Side-chain edits in a minibinder against a RelE/ParE family toxin

The target was a type II toxin-antitoxin system RelE/ParE family toxin from a Deltaproteobacteria bacterium: MENALTHRVIMDRRVLEAAPEYVKQEARLRFEEIAEGVGNIAPDSAFWQSVRVSRLCLAVGDWSFYYVLDDETLRVTEARRK

The starting design was an 84-residue minibinder: MSEEEIEEIFEKIKEDIEEELGEISEEVKEFLEEVKEYYKKYGKSEEPFTLKIKKDGYIIKILIQLLSKNKKTAIIGFEYKKIQ

A model of the two together, with the target as the first chain:
């Protein structure tokens, strides 16, 4: 079916190189849950108005992953150890 | 989602906010409590919760939304606007 149901999760190379594999595997599962969850939210909603202009963060263990959401993708742009 | 699970998620949310912003004010703590209590009562929200604060020359909008009941995933966002 069309991408309207699930955003594509993309991890930048910098992120792939920064975090241990077990952390990245868990992070990917969490991001896939986020991508699925946002697919049902109306594009002109207050949610999307705020989210498109926000620096988003997901914590996994001792790591923080920063990401951006647009209409088709969830792009993970940075990973930092706390 | 049980109340205990919501408590745990919000402790992690607080830690993430402290990582990004440093020491958090009573205003932010009260905001977190209100959002937590909302999720305990209703289980979900159709809109994100936001709070605007001033810090270090910026107006910072903090955004929180749990994505669905029974998932342990929160969206936390920060939008910075320079006051000057």
């Amino acid at each position: 079916m069309e991408n309207a149901l699930t955003h594509r999760v993309i991890m930048d190379r910098r992120v792939l190189e920064a975090a241990p594999e077990y952390v990245k595997q868990e992070a990917r599962l969490r991001f896939e849950e986020i991508a699925e969850g946002v697919g049902n939210i109306a594009p002109d909603s207050a949610f999307w108005q705020s989210v498109r202009v926000s620096r988003l963060c997901l914590a996994v263990g001792d790591w923080s992953f920063y990401y951006v959401l647009d209409d088709e993708t969830l792009r993970v742009t940075e990973a930092r150890r706390k | 989602m049980s109340e205990e699970e919501i408590e745990e998620i919000f402790e992690k949310i607080k830690e993430d906010i402290e990582e990004e912003l440093g020491e958090i004010s009573e205003e932010v703590k009260e905001f977190l409590e209100e959002v937590k209590e909302y999720y305990k009562k209703y289980g979900k929200s159709e809109e994100p919760f936001t709070l605007k604060i001033k810090k270090d020359g910026y107006i910072i909008k903090i955004l929180i939304q749990l994505l669905s009941k029974n998932k342990k995933t929160a969206i936390i966002g920060f939008e910075y606007k320079k006051i000057q």

The site combined a helical surface of the target, including Glu33, Ile34, Val38 and Phe47, with a strand running from Arg55 to Ala59. The binder's third strand paired with that strand, its second strand and loops met the helical surface, and its first helix formed salt bridges with target Arg55 and Lys82. All structures and binding effects here are computed estimates, and none was measured.

1. I64L+I76L was predicted to be neutral, so the starting design stayed. Binder position 64, on the second strand, had no lasting target contact with either side chain. Position 76, on the third, hydrogen-bonded to target Cys57 through its backbone, which leucine did just as isoleucine had.

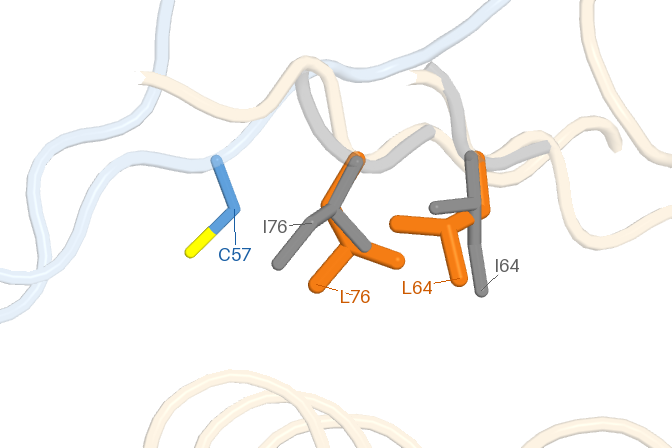
I64L+I76L with target Cys57, showing old side chains in gray, new ones in orange and the target in blue. The close-ups each come from a single predicted structure, whose polar contacts are dashed; only those that persist from model to model count as bonds in the text.

2. With I75V, computed binding went up sharply, and the edit was carried forward. This third-strand residue lay against target Phe47 before and after. Binder Glu20 gained a hydrogen bond to target Tyr66 and binder Leu67 reached target Val38, while the binder's Asp16 and Lys61 lost their polar links to target Lys82 and Ser50. Valine is one carbon smaller, which may have let the binder settle better overall.

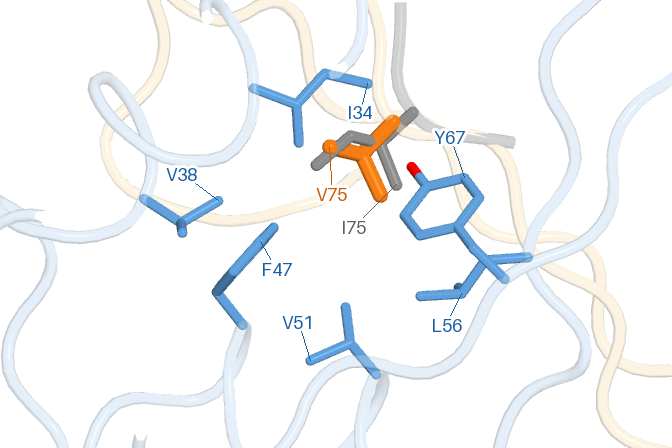
I75V among target Ile34, Val38, Phe47, Val51, Leu56 and Tyr67.

3. K61R+V75I was predicted to impair binding relative to the best design so far. On the binder's second strand, Arg61 hydrogen-bonded to target Ser54 and the backbone of Ser50, a residue lysine had only grazed. Binder Ile75 touched target Ile34, Phe47 and Leu56, and the salt bridge to target Lys82 returned. Despite these added contacts, undoing the previous edit probably cost more than it gained.

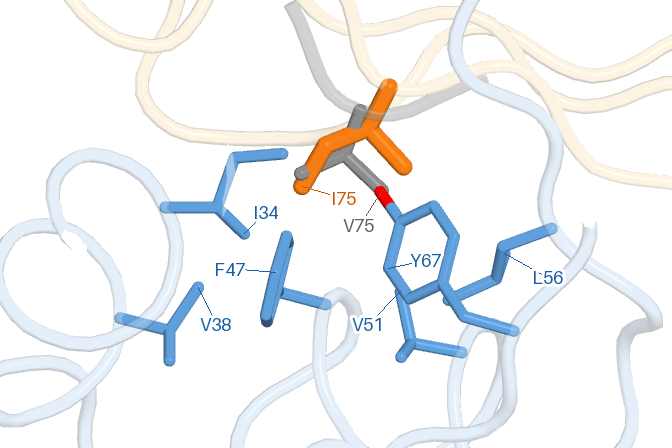
V75I among target Ile34, Val38, Phe47, Val51, Leu56 and Tyr67.

4. D16L+E19N made predicted binding much stronger, and both first-helix edits were kept. Binder Asp16 had rested on target Cys57 and Ala59, and leucine covered Leu58 too. Binder position 19 stayed against target Lys82, while contacts with target Val38 and Val51 dropped away. Replacing a carboxylate on a nonpolar patch plausibly helped, although this mutant could not separate the two edits.

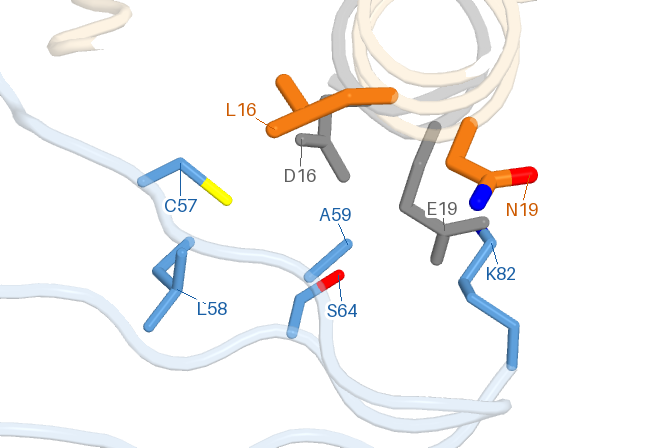
D16L+E19N with target Cys57, Leu58, Ala59, Ser64 and Lys82.

5. V75W+E79I was predicted to be strongly deleterious. The binder's Val75 and Glu79, both on the third strand, had leaned on target Phe47 and Val53 respectively. The mutant could not be placed reliably, so its contacts were unknown. Crowding by tryptophan was a reasonable suspicion, but E79I may have contributed.

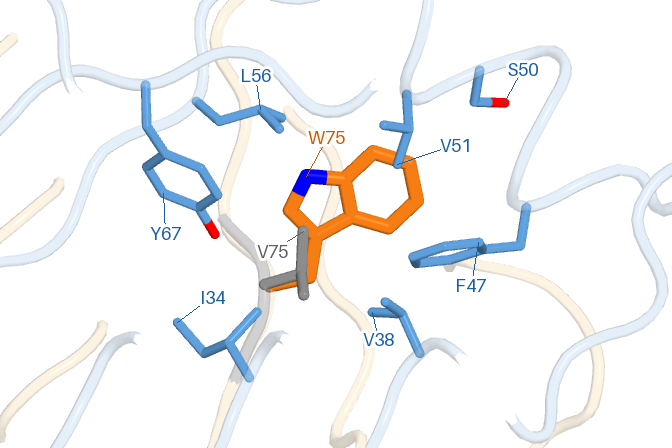
V75W laid onto the earlier design's pose, with target residues including Ile34, Phe47, Leu56 and Tyr67.

6. For N19E+L67H, computed binding went down a long way. Binder Glu19 traded asparagine's contact with target Lys82 for a hydrogen bond to Ser64 and a salt bridge with Arg80. In the binder's loop, His67 kept leucine's contacts with target Ile34 and Gly37 and bonded to the Glu33 backbone, but the bond to target Tyr66 disappeared. The new polar links perhaps could not repay the loss of leucine from a hydrophobic surface.

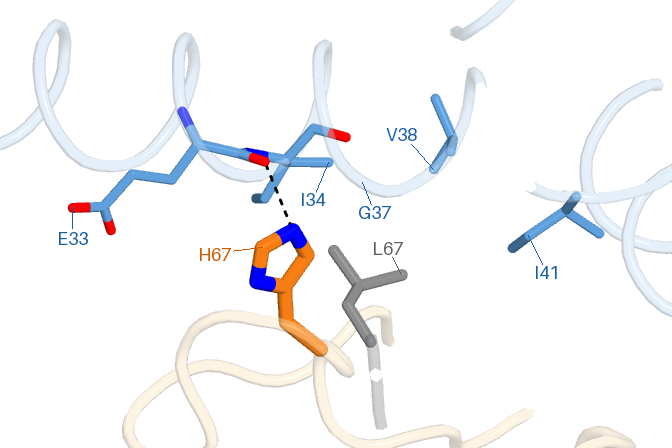
L67H with target Glu33, Ile34, Gly37, Val38 and Ile41.

7. The predicted effect of I9W was positive, making this the best design so far. Neither side chain at this first-helix position held a steady contact with the target. Elsewhere, binder Gln65, Leu67 and Thr73 gained packing against target Ile41, Val38 and Glu33 respectively, while binder Glu47 left target Ala46. The effect was presumably indirect, and the contacts did not reveal its cause.

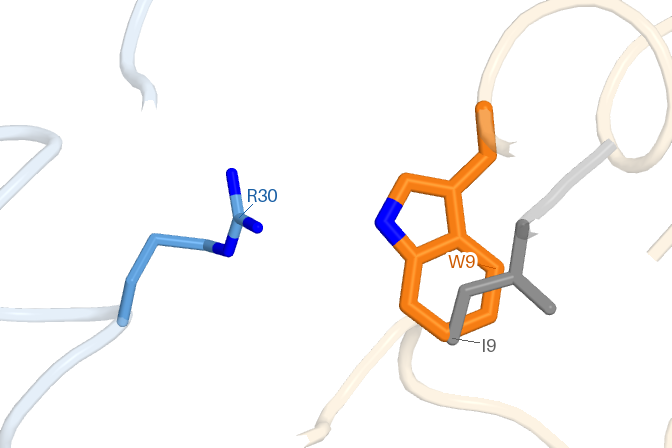
I9W with target Arg30.

8. L63F+Q65I gave weaker predicted binding. On the binder's second strand, Phe63 spread over target Ser50, Val51, Ser54 and Leu56, where leucine had met only Ser50. Binder Ile65 retained glutamine's contact with target Phe47 but lost Ile41. The binder's Val75 and Leu67 also lost target Leu56 and Val38, suggesting that the new side chains disturbed their neighbors' packing.

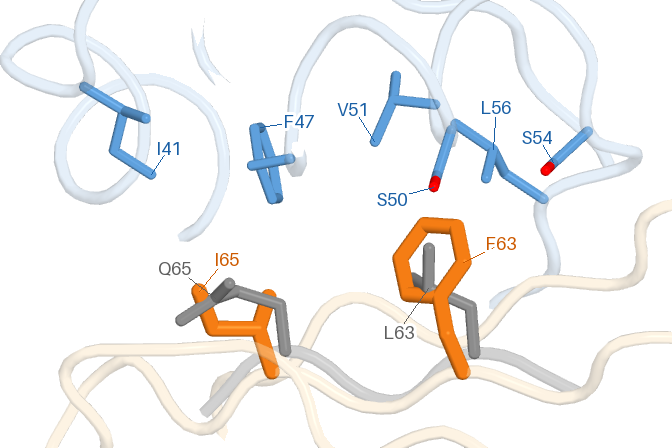
L63F+Q65I with target Ile41, Phe47, Ser50, Val51, Ser54 and Leu56.

9. L16D+I76N was predicted to be deleterious. Binder Asn76 preserved the backbone bond to target Cys57. Binder Asp16 hydrogen-bonded to the backbone of target Ala59 but no longer reached Leu58, and the bond to target Tyr66 was lost. This fit a preference for leucine at binder position 16, though asparagine, a poorer strand former than isoleucine, could have shared the blame.

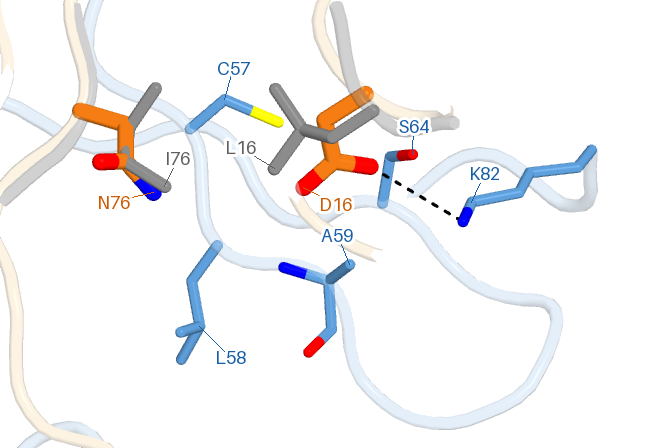
L16D+I76N with target Cys57, Leu58, Ala59, Ser64 and Lys82.

10. A74G had a negative predicted effect. This third-strand alanine had only brushed target Ile34 and Tyr67, and glycine brushed Ile34 alone. Other binder residues gained target Ala46 and Val51 but lost Ile41, Leu56 and Leu58. Glycine's flexibility may have loosened the strand that paired with the target.

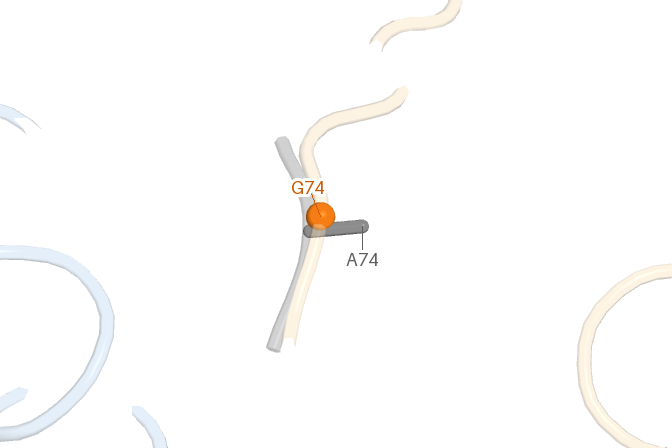
A74G, with no target residue near enough to be drawn.

11. E20D+K61R left computed binding about level and was not kept. The shorter Asp20 on the binder's first helix still hydrogen-bonded to target Tyr66 but lost the salt bridge with Arg55. Binder Arg61 turned a faint contact with target Ser50 into a hydrogen bond. Either the changes offset each other or neither mattered much.

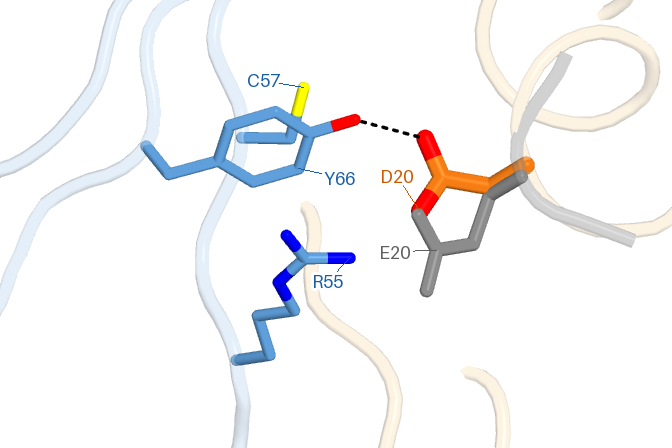
E20D with target Arg55, Cys57 and Tyr66.

12. L16P+L67A was predicted to impair binding severely. Binder Pro16 held on to target Ala59 but gave up Cys57 and Leu58. Binder Ala67 still touched target Ile34 and made a backbone bond with Gly37, but fell short of Val38. Both edits removed hydrophobic surface, and proline tends to disrupt helices, so either could have been responsible.

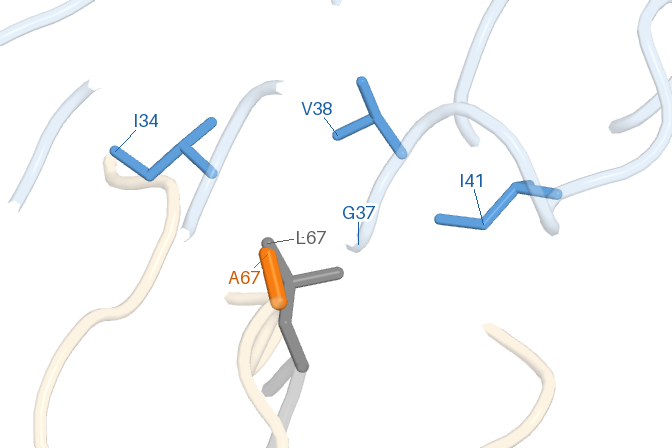
L67A with target Ile34, Gly37, Val38 and Ile41.

13. With V75N, predicted binding was far weaker. Binder Val75 had nestled against target Phe47 and Leu56, whereas asparagine hydrogen-bonded to target Tyr67. The whole binder shifted, gaining a salt bridge to target Asp62, losing contacts with Leu58, Ala59 and Tyr66, and bringing its own Lys71 near the like-charged target Arg30. An amide seemed poorly suited to this largely hydrophobic pocket.

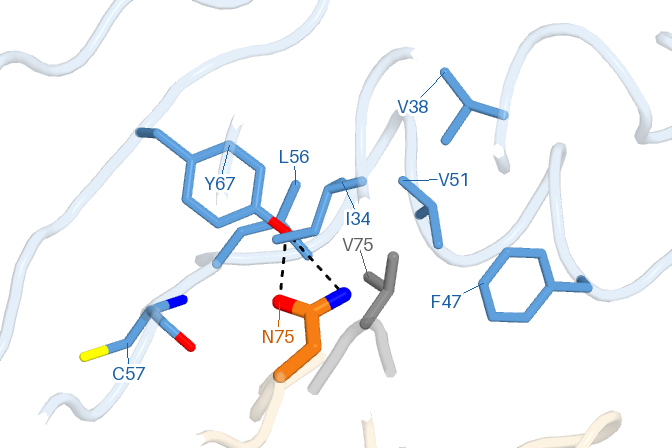
V75N with target residues including Phe47, Leu56 and Tyr67.

14. The predicted effect of E15S was negligible, and the best design so far stood. Both side chains at this first-helix position only skimmed target Lys82, so there was apparently little to lose by removing the charge.

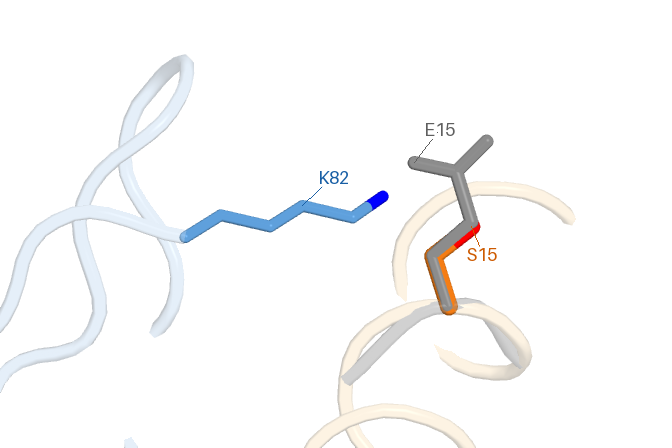
E15S with target Lys82.

15. V75L sent computed binding steeply down. Binder Leu75 kept target Phe47 but exchanged Leu56 for Val51 and Leu69. Farther off, binder Leu16 lost target Leu58, binder Pro48 lost target Ala46, and the salt bridge to target Arg55 broke. Hydrophobicity alone seemed insufficient here, since isoleucine and leucine both fared worse than the smaller valine.

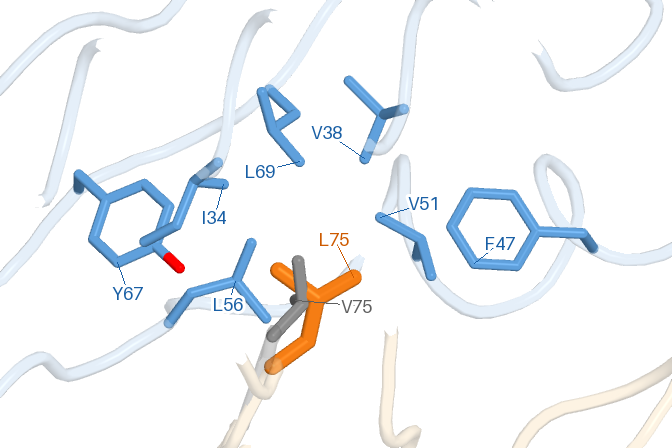
V75L with target residues including Phe47, Val51, Leu56 and Leu69.

16. L67S was predicted to be highly deleterious. The binder's loop leucine had covered target Ile34, Gly37 and Val38, and with serine no dependable arrangement of the complex emerged. As a lone edit, it supported the inference that losing this nonpolar side chain had also hurt the histidine and alanine mutants.

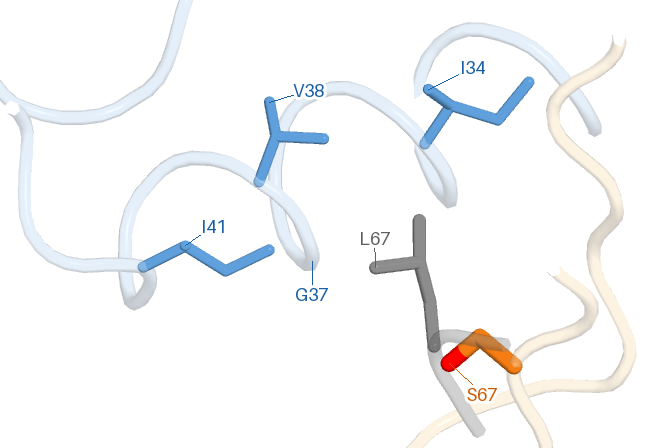
L67S with target Ile34, Gly37, Val38 and Ile41.

The best design overall was mutant 7, carrying I9W+D16L+E19N+I75V, with a confidently modelled interface and much stronger predicted binding than the start: MSEEEIEEWFEKIKELIENELGEISEEVKEFLEEVKEYYKKYGKSEEPFTLKIKKDGYIIKILIQLLSKNKKTAVIGFEYKKIQ

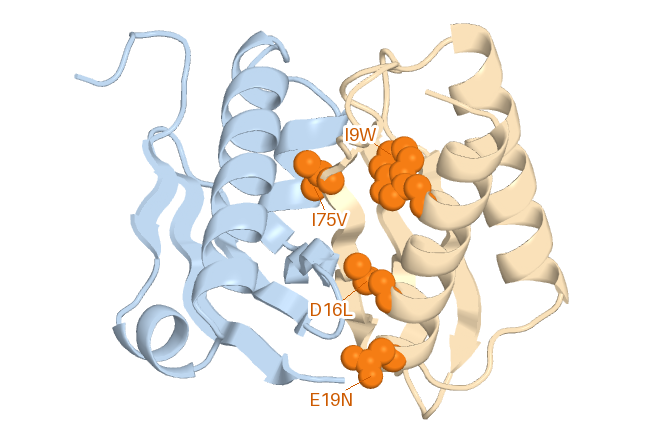
The final complex, with the target in pale blue, the binder in pale orange and the side chains of I9W+D16L+E19N+I75V as orange spheres.

The predictions favored a binder that paired the backbone of its residues 76 and 78 with target Cys57 and Arg55, surrounded by well-fitted nonpolar side chains. The clearest preferences were a small hydrophobic valine at binder position 75, against target Phe47 and Leu56, and leucine at binder position 67, over target Ile34, Gly37 and Val38. Binder Leu16 on target Cys57 to Ala59 was also favored, though never tested alone, and binder Trp9 helped without steady contact. Polar links from binder Glu20 to target Arg55 and Tyr66, and from binder Thr73 to target Glu33, accompanied this packing.

On the binder, the predictions argued against larger or polar residues at 75, small or polar ones at 67 and glycine at 74. From paired edits only, they also disfavored aspartate or proline at 16, and Phe63 together with Ile65. Extra contacts at one residue were a poor guide when packing elsewhere was lost.